# Fitting a nanobody to a mixed surface on SdhE

A surface that mixes charged and nonpolar groups poses a double problem: a binder must cover the greasy patches while compensating the charges it deprives of water. The target here, FAD assembly factor SdhE from Spongiibacteraceae, presented such a site across helices and loops.

Target sequence: MYTENEIKRIYWGCRRGMLELDLVMVPFFEQRFRQLAERDQQRFVRLLECEDTQLFQWFLGKEQPEDADLAAIVEAINAFSKGTAP

Starting nanobody: QVQLQESGGGLVQAGGSLRLSCAASGRTFIIASMGWFRQAPGKEREFVAAVGRSGGRTYYADSVKGRFTISRDNAKNTVFLQMNSLKPEDTAVYYCAGFFLGSGVRVTSRADYWGKGTQVTVSS

In silico complex, binder last:
Amino acid sequence: MYTENEIKRIYWGCRRGMLELDLVMVPFFEQRFRQLAERDQQRFVRLLECEDTQLFQWFLGKEQPEDADLAAIVEAINAFSKGTAP
Amino acid sequence: QVQLQESGGGLVQAGGSLRLSCAASGRTFIIASMGWFRQAPGKEREFVAAVGRSGGRTYYADSVKGRFTISRDNAKNTVFLQMNSLKPEDTAVYYCAGFFLGSGVRVTSRADYWGKGTQVTVSS
């Protein structure tokens, strides 16, 4: 689906420079991205296109994405974070 | 594996309008942001405008802000540039550009995918 070079670039896209986002997105990417179904991988990549402040509100649970694909991947990320509570 | 095809260029009088289109084909799911660059004779290629995949944030060079509008039809993998109030200084080859994972425009000529370009000529 994605090439190894593309996966490396996706990884660097997870590193937002905002600690709160990096602590959520990077572990999810490292541990789950390669095992995701193709549809969910594309959802994750689309999520990376969103702005940091919006991502932060979604991961806090203060807002929900209107887009169903983004909502699905945000839910998966939040479930992962609960399961691996730092 | 990604192809970008521009259309809509041509000759127009100063003050006139043109609308450029760019259709993406191939592995289009890997294109995040799309946009336009231009290159006038003897000058370096410069950024014009870009738009994110989700119909999100748009970005414009200062020289075109207020005169050009970028939009995107994700269902057709097509980006449009509406150019109004054209000036002779806008004369250039306009290139469609795509970014694999673009968090917007830092700049410059860092696009990952390029079209062949379409000529826009604005006569005075």

All structures and binding outcomes described here were computed, not measured. Numbering is sequential along each chain and follows no antibody scheme.

Initially, binder Arg27 in CDR1, Arg57 in CDR2 and Asp112 in CDR3 formed salt bridges with target Glu6, Glu51 and Arg9, respectively. This design served as the first running best.

## 1. F100M and L101F

With F100M and L101F, predicted affinity fell. In CDR3, binder Phe100 had rested against target Glu6, Arg9 and Ile10, and binder Leu101 against target Leu48. The candidate could not be placed reliably, so its contacts were unknown. Losing a flat ring or crowding the neighboring position may have spoiled the fit.

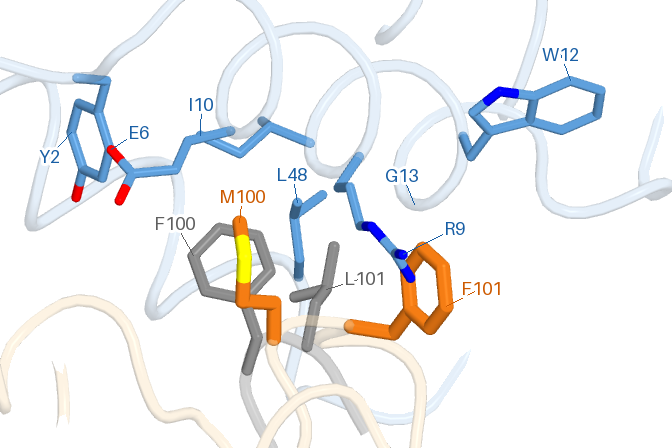
F100M and L101F (old side chains gray, new orange) with target residues in blue, including Glu6, Arg9, Ile10 and Leu48. Each close-up shows one of several predicted models, with close polar atoms joined by dashes; the text counts only contacts that most of the models share.

## 2. I30L and L101Q

The candidate carrying I30L and L101Q ranked lower than the running best. Binder Ile30 in CDR1 had lain against target Tyr2, and no dependable arrangement emerged for the replacements. Polar glutamine might have suited target Leu48 poorly, although altered branching at binder position 30 could also have mattered.

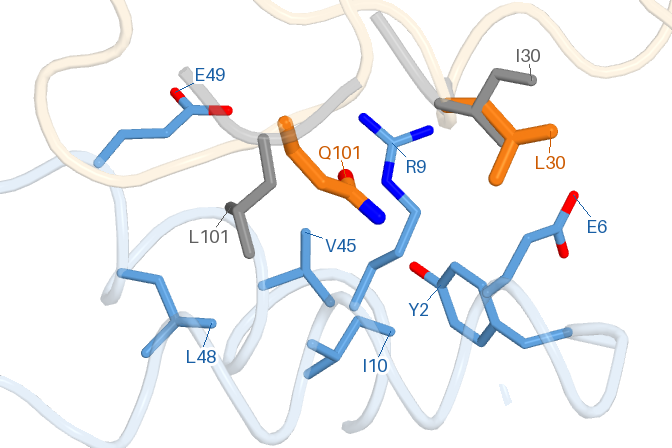
I30L and L101Q with target residues including Tyr2 and Leu48.

## 3. F29Y and L101V

F29Y with L101V was predicted to be harmless, ranking about level, and was not carried forward. Binder Phe29 had contacted target Met1, Tyr2 and Gln42; tyrosine kept the latter two and hydrogen-bonded to the Met1 backbone. Binder Val101 met target Val45 instead of Leu48. Conserving aromatic and aliphatic character apparently sufficed.

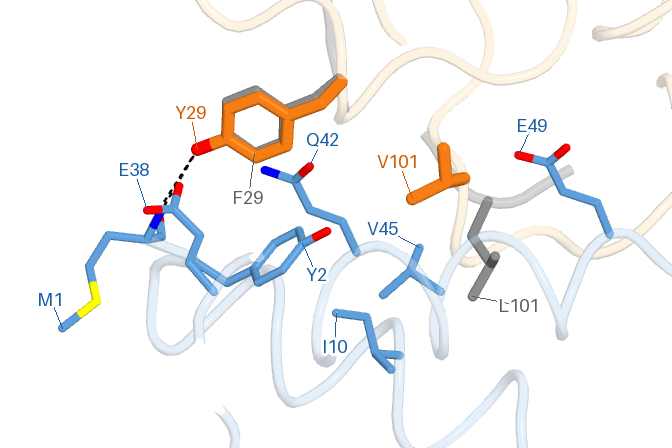
F29Y and L101V with target residues including Met1, Tyr2, Gln42 and Val45.

## 4. S54T and D112G

Predicted affinity fell sharply with S54T and D112G. Binder Ser54 in CDR2 had only grazed target Arg46 and Glu49, whereas binder Asp112 had paired with target Arg9. The new contacts were uncertain, but glycine cannot form a salt bridge, making that loss a plausible cause.

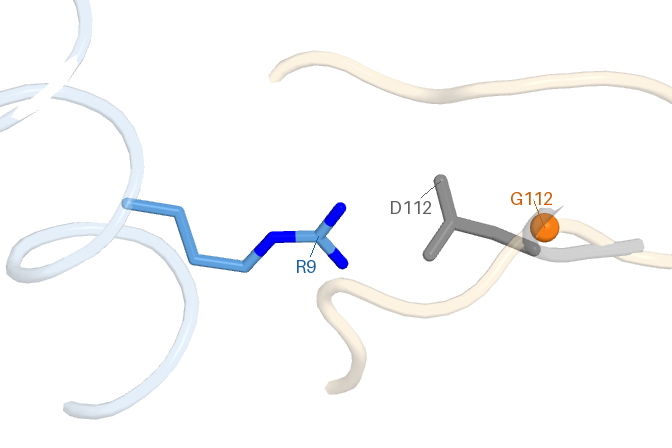
D112G laid onto the earlier design's pose, with target Arg9.

## 5. R57T and D112G

Combining R57T with D112G gave a candidate that ranked far worse. The replacements removed the charged partners of target Glu51 and Arg9, and no trustworthy binding geometry remained. Either loss could have contributed.

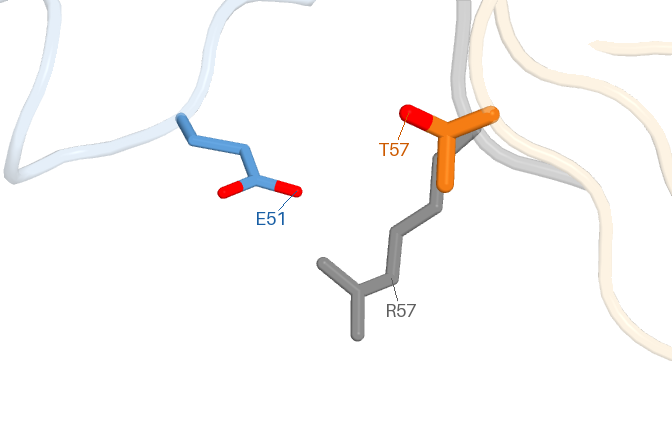
R57T overlaid on the earlier pose, with target Glu51.

## 6. R106E and D112A

R106E and D112A together were predicted to be very harmful. Binder Arg106 in CDR3 had lacked any steady target contact, so suspicion fell on alanine's inability to pair with target Arg9. With the complex poorly defined, an effect of the charge reversal could not be excluded.

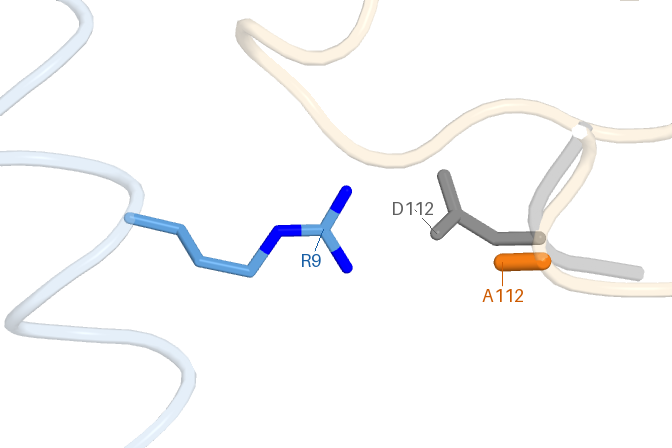
D112A superimposed on the earlier pose, with target Arg9.

## 7. R27F and L101M

After R27F and L101M, the nanobody was predicted to bind far worse. Binder Arg27 had both bridged to target Glu6 and hydrogen-bonded to the target's Met1 backbone. A phenyl ring can do neither, which may explain the decline. Methionine might also have disturbed the contact with target Leu48, but neither replacement could be located confidently.

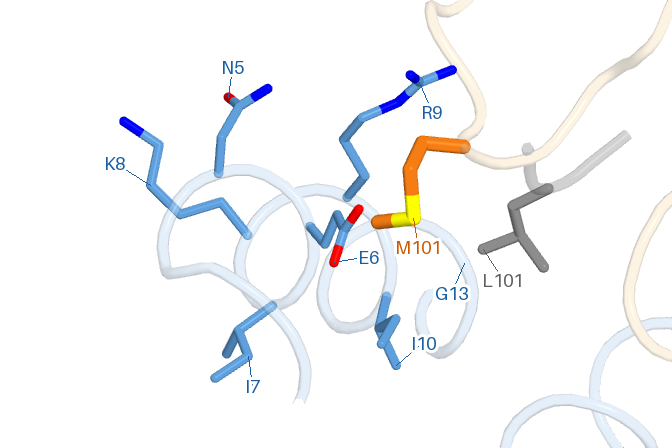
L101M laid onto the earlier pose, with target residues including Glu6, Arg9 and Ile10.

## 8. R53S and F100W

The pair R53S and F100W ranked lower. Binder Arg53 in CDR2 had lain along target Arg46 and Glu49, forming a salt bridge with the latter. The candidate's placement was unreliable; serine probably lacked the reach for those contacts, and tryptophan may have been too bulky beside target Ile10.

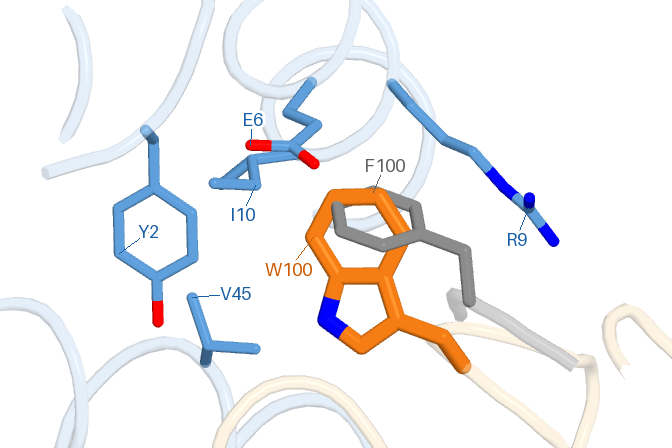
F100W with target Tyr2, Glu6, Arg9, Ile10 and Val45.

## 9. I30V and S33T

With I30V and S33T, predicted affinity rose, and this candidate became the running best. Binder Ile30 had pressed against target Tyr2, whereas valine only brushed Tyr2 and Glu6. Neither serine nor threonine at binder position 33 touched the target steadily. The contacts did not explain the gain.

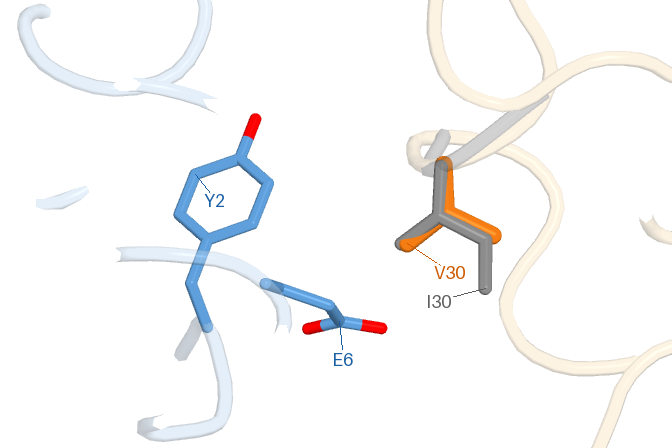
I30V with target Tyr2 and Glu6.

## 10. R27E and D112L

R27E with D112L ranked far below the new running best. Both original side chains had formed salt bridges, and the candidate had no well-defined placement. In the previous geometry, glutamate would have faced the like charge of target Glu6, while leucine would have left target Arg9 uncompensated.

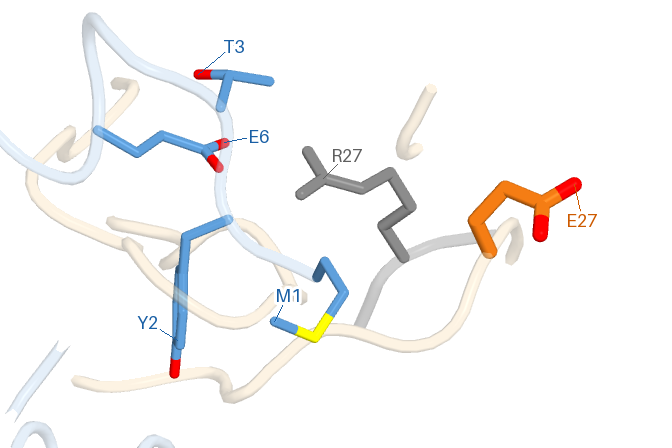
R27E overlaid on the earlier pose, with target Met1, Tyr2, Thr3 and Glu6.

## 11. F29V and D112N

Predicted affinity fell steeply with F29V and D112N. Binder Phe29 had covered target Tyr2 and Gln42, which the smaller valine might have struggled to reach. Asparagine kept roughly aspartate's shape but lacked its charge for target Arg9. The new contacts remained unresolved.

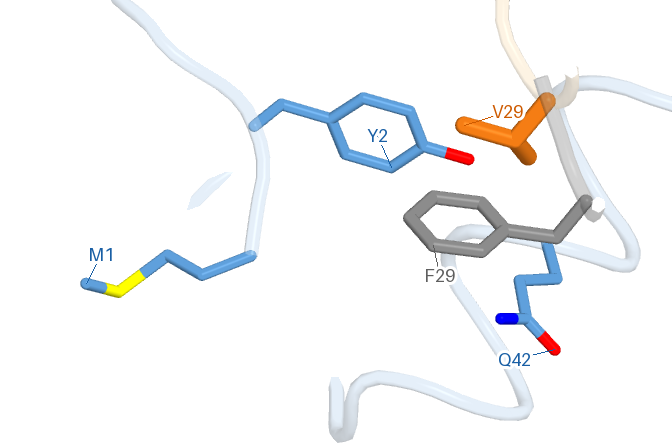
F29V with target Met1, Tyr2 and Gln42.

## 12. A32L and G55L

The candidate with A32L and G55L was predicted to bind better and became the running best. In CDR1, binder Ala32 had touched only target Glu49; leucine also reached Val45 and Arg46. In CDR2, binder Leu55 met target Cys50, Trp58 and Leu70, where glycine had made no lasting contact. Added nonpolar burial plausibly helped.

Meanwhile, target Glu49 lost its salt bridge with binder Arg53 but gained hydrogen bonds with binder Thr33 and the backbone of binder Arg53 and Ser54. Neither leucine could be credited alone.

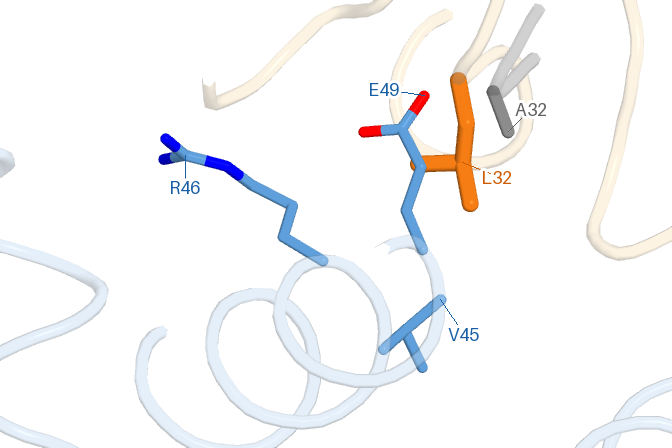
A32L with target Val45, Arg46 and Glu49.

## 13. F29S and L55K

F29S and L55K together ranked far lower. Binder Ser29 retained target Gln42 but lost Met1 and Tyr2, while binder Lys55 kept none of leucine's contacts. The CDR2 backbone hydrogen bonds to target Glu49 also vanished. A small polar group and a charged one were probably poor covers for these largely nonpolar patches.

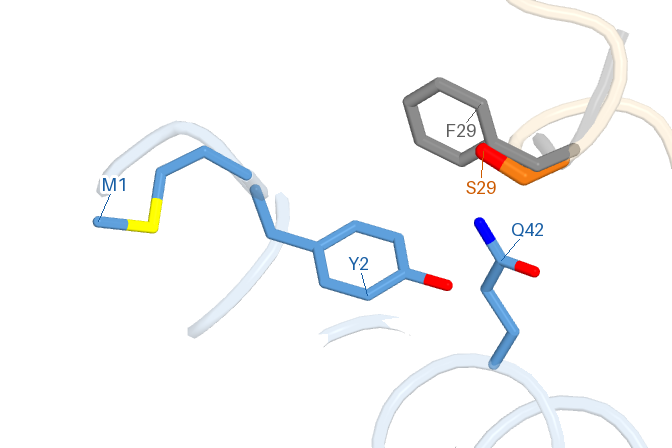
F29S with target Met1, Tyr2 and Gln42.

## 14. R57Y and G102R

The combination of R57Y and G102R was predicted to be strongly harmful. Tyrosine could not reproduce binder Arg57's salt bridge with target Glu51. Binder Gly102 had skimmed target Arg9, so arginine there might have brought crowding or repulsion. No reliable complex was available to distinguish these explanations.

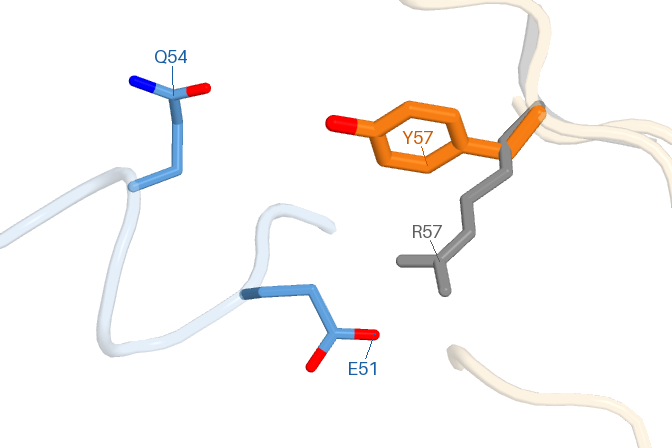
R57Y superimposed on the earlier pose, with target Glu51 and Gln54.

## 15. G52R and G104S

G52R with G104S ranked higher, and both entered the running best. Binder Gly52 had scarcely reached target Glu49; arginine settled against it, though without a salt bridge. Binder Ser54 gained hydrogen bonds to target Glu49 and the Arg46 backbone while losing contact with target Leu70. Binder position 104 remained without a steady partner. A closer CDR2 fit seemed the likelier cause, but was not isolated.

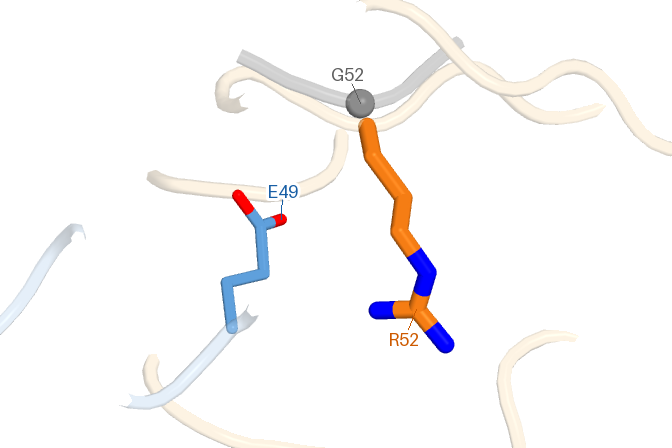
G52R with target Glu49.

## 16. V30I and T33S

Predicted affinity fell with the reversions V30I and T33S. Binder Ile30 contacted target Tyr2, as valine by now did. Binder Ser33 kept a hydrogen bond to target Glu49 but lacked the one made by threonine's backbone. Nearby contacts were both gained and lost, leaving the cause unclear, although the outcome agreed with candidate 9.

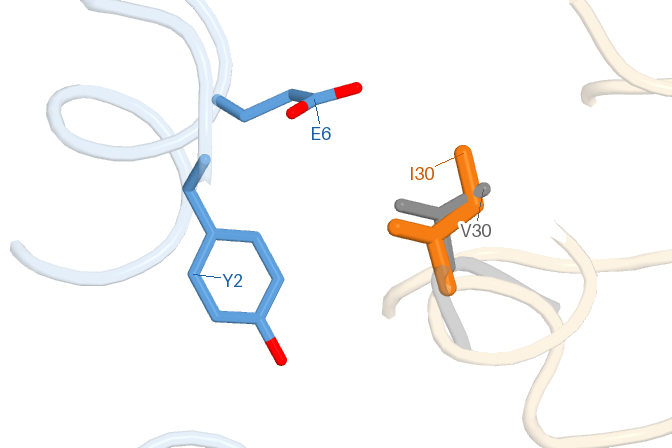
V30I with target Tyr2 and Glu6.

## 17. V30F and Y113A

With V30F and Y113A, the candidate ranked far worse. Binder Val30 had fitted against target Tyr2, and binder Tyr113 had lightly touched target Glu6. The new geometry was uncertain. Phenylalanine may have overfilled its space, or removing tyrosine may have left CDR3 unsupported.

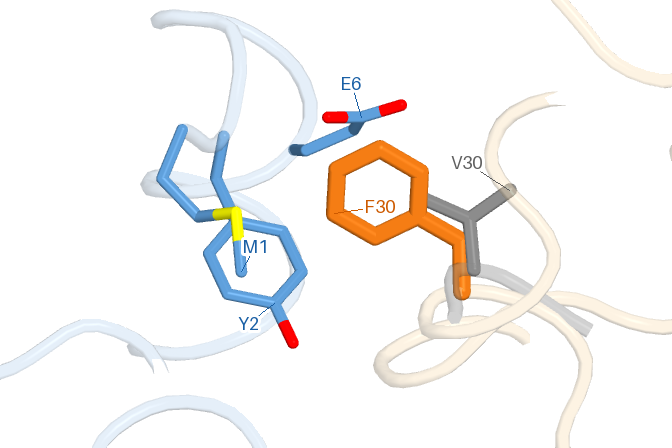
V30F laid onto the earlier pose, with target Met1, Tyr2 and Glu6.

## The final design and the target's preferences

Candidate 15 was the overall best, carrying I30V, A32L, S33T, G52R, G55L and G104S. It ranked far higher than the start, and its interface was predicted with moderate confidence.

Final sequence: QVQLQESGGGLVQAGGSLRLSCAASGRTFVILTMGWFRQAPGKEREFVAAVRRSLGRTYYADSVKGRFTISRDNAKNTVFLQMNSLKPEDTAVYYCAGFFLGSSVRVTSRADYWGKGTQVTVSS

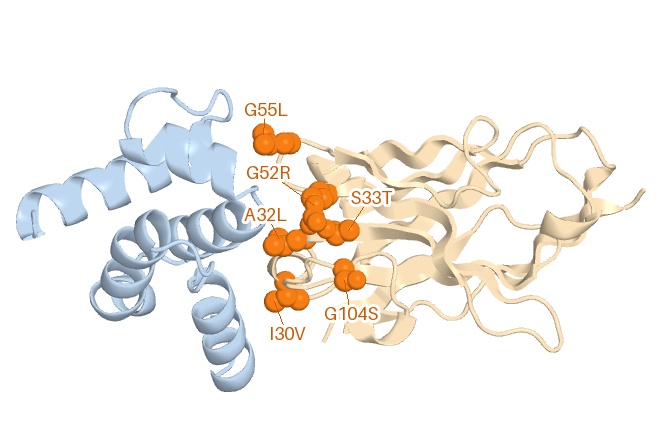
The final complex, with the target pale blue, the binder pale orange and side chains differing from the start as orange spheres.

The predictions favored keeping binder Arg27, Arg57 and Asp112 opposite target Glu6, Glu51 and Arg9. Every candidate lacking one ranked far lower, although each also carried a second replacement.

They also favored nonpolar cover: an aromatic ring at binder position 29 and compact Val30 by target Tyr2, binder Leu32 by target Val45, binder Leu55 by target Cys50, and binder Phe100 and Leu101 around target Ile10. Tyrosine at 29 and valine at 101 were tolerated together. Around target Glu49, the preferred design combined contact from binder Arg52 with hydrogen bonds from binder Thr33, Ser54 and the Arg53 backbone.

On this paired evidence, the predictions argued against neutralizing or reversing the binder's salt-bridging charges at 27, 57 and 112, shrinking position 29, enlarging 30, replacing Phe100, or putting polar side chains at 55 or 101.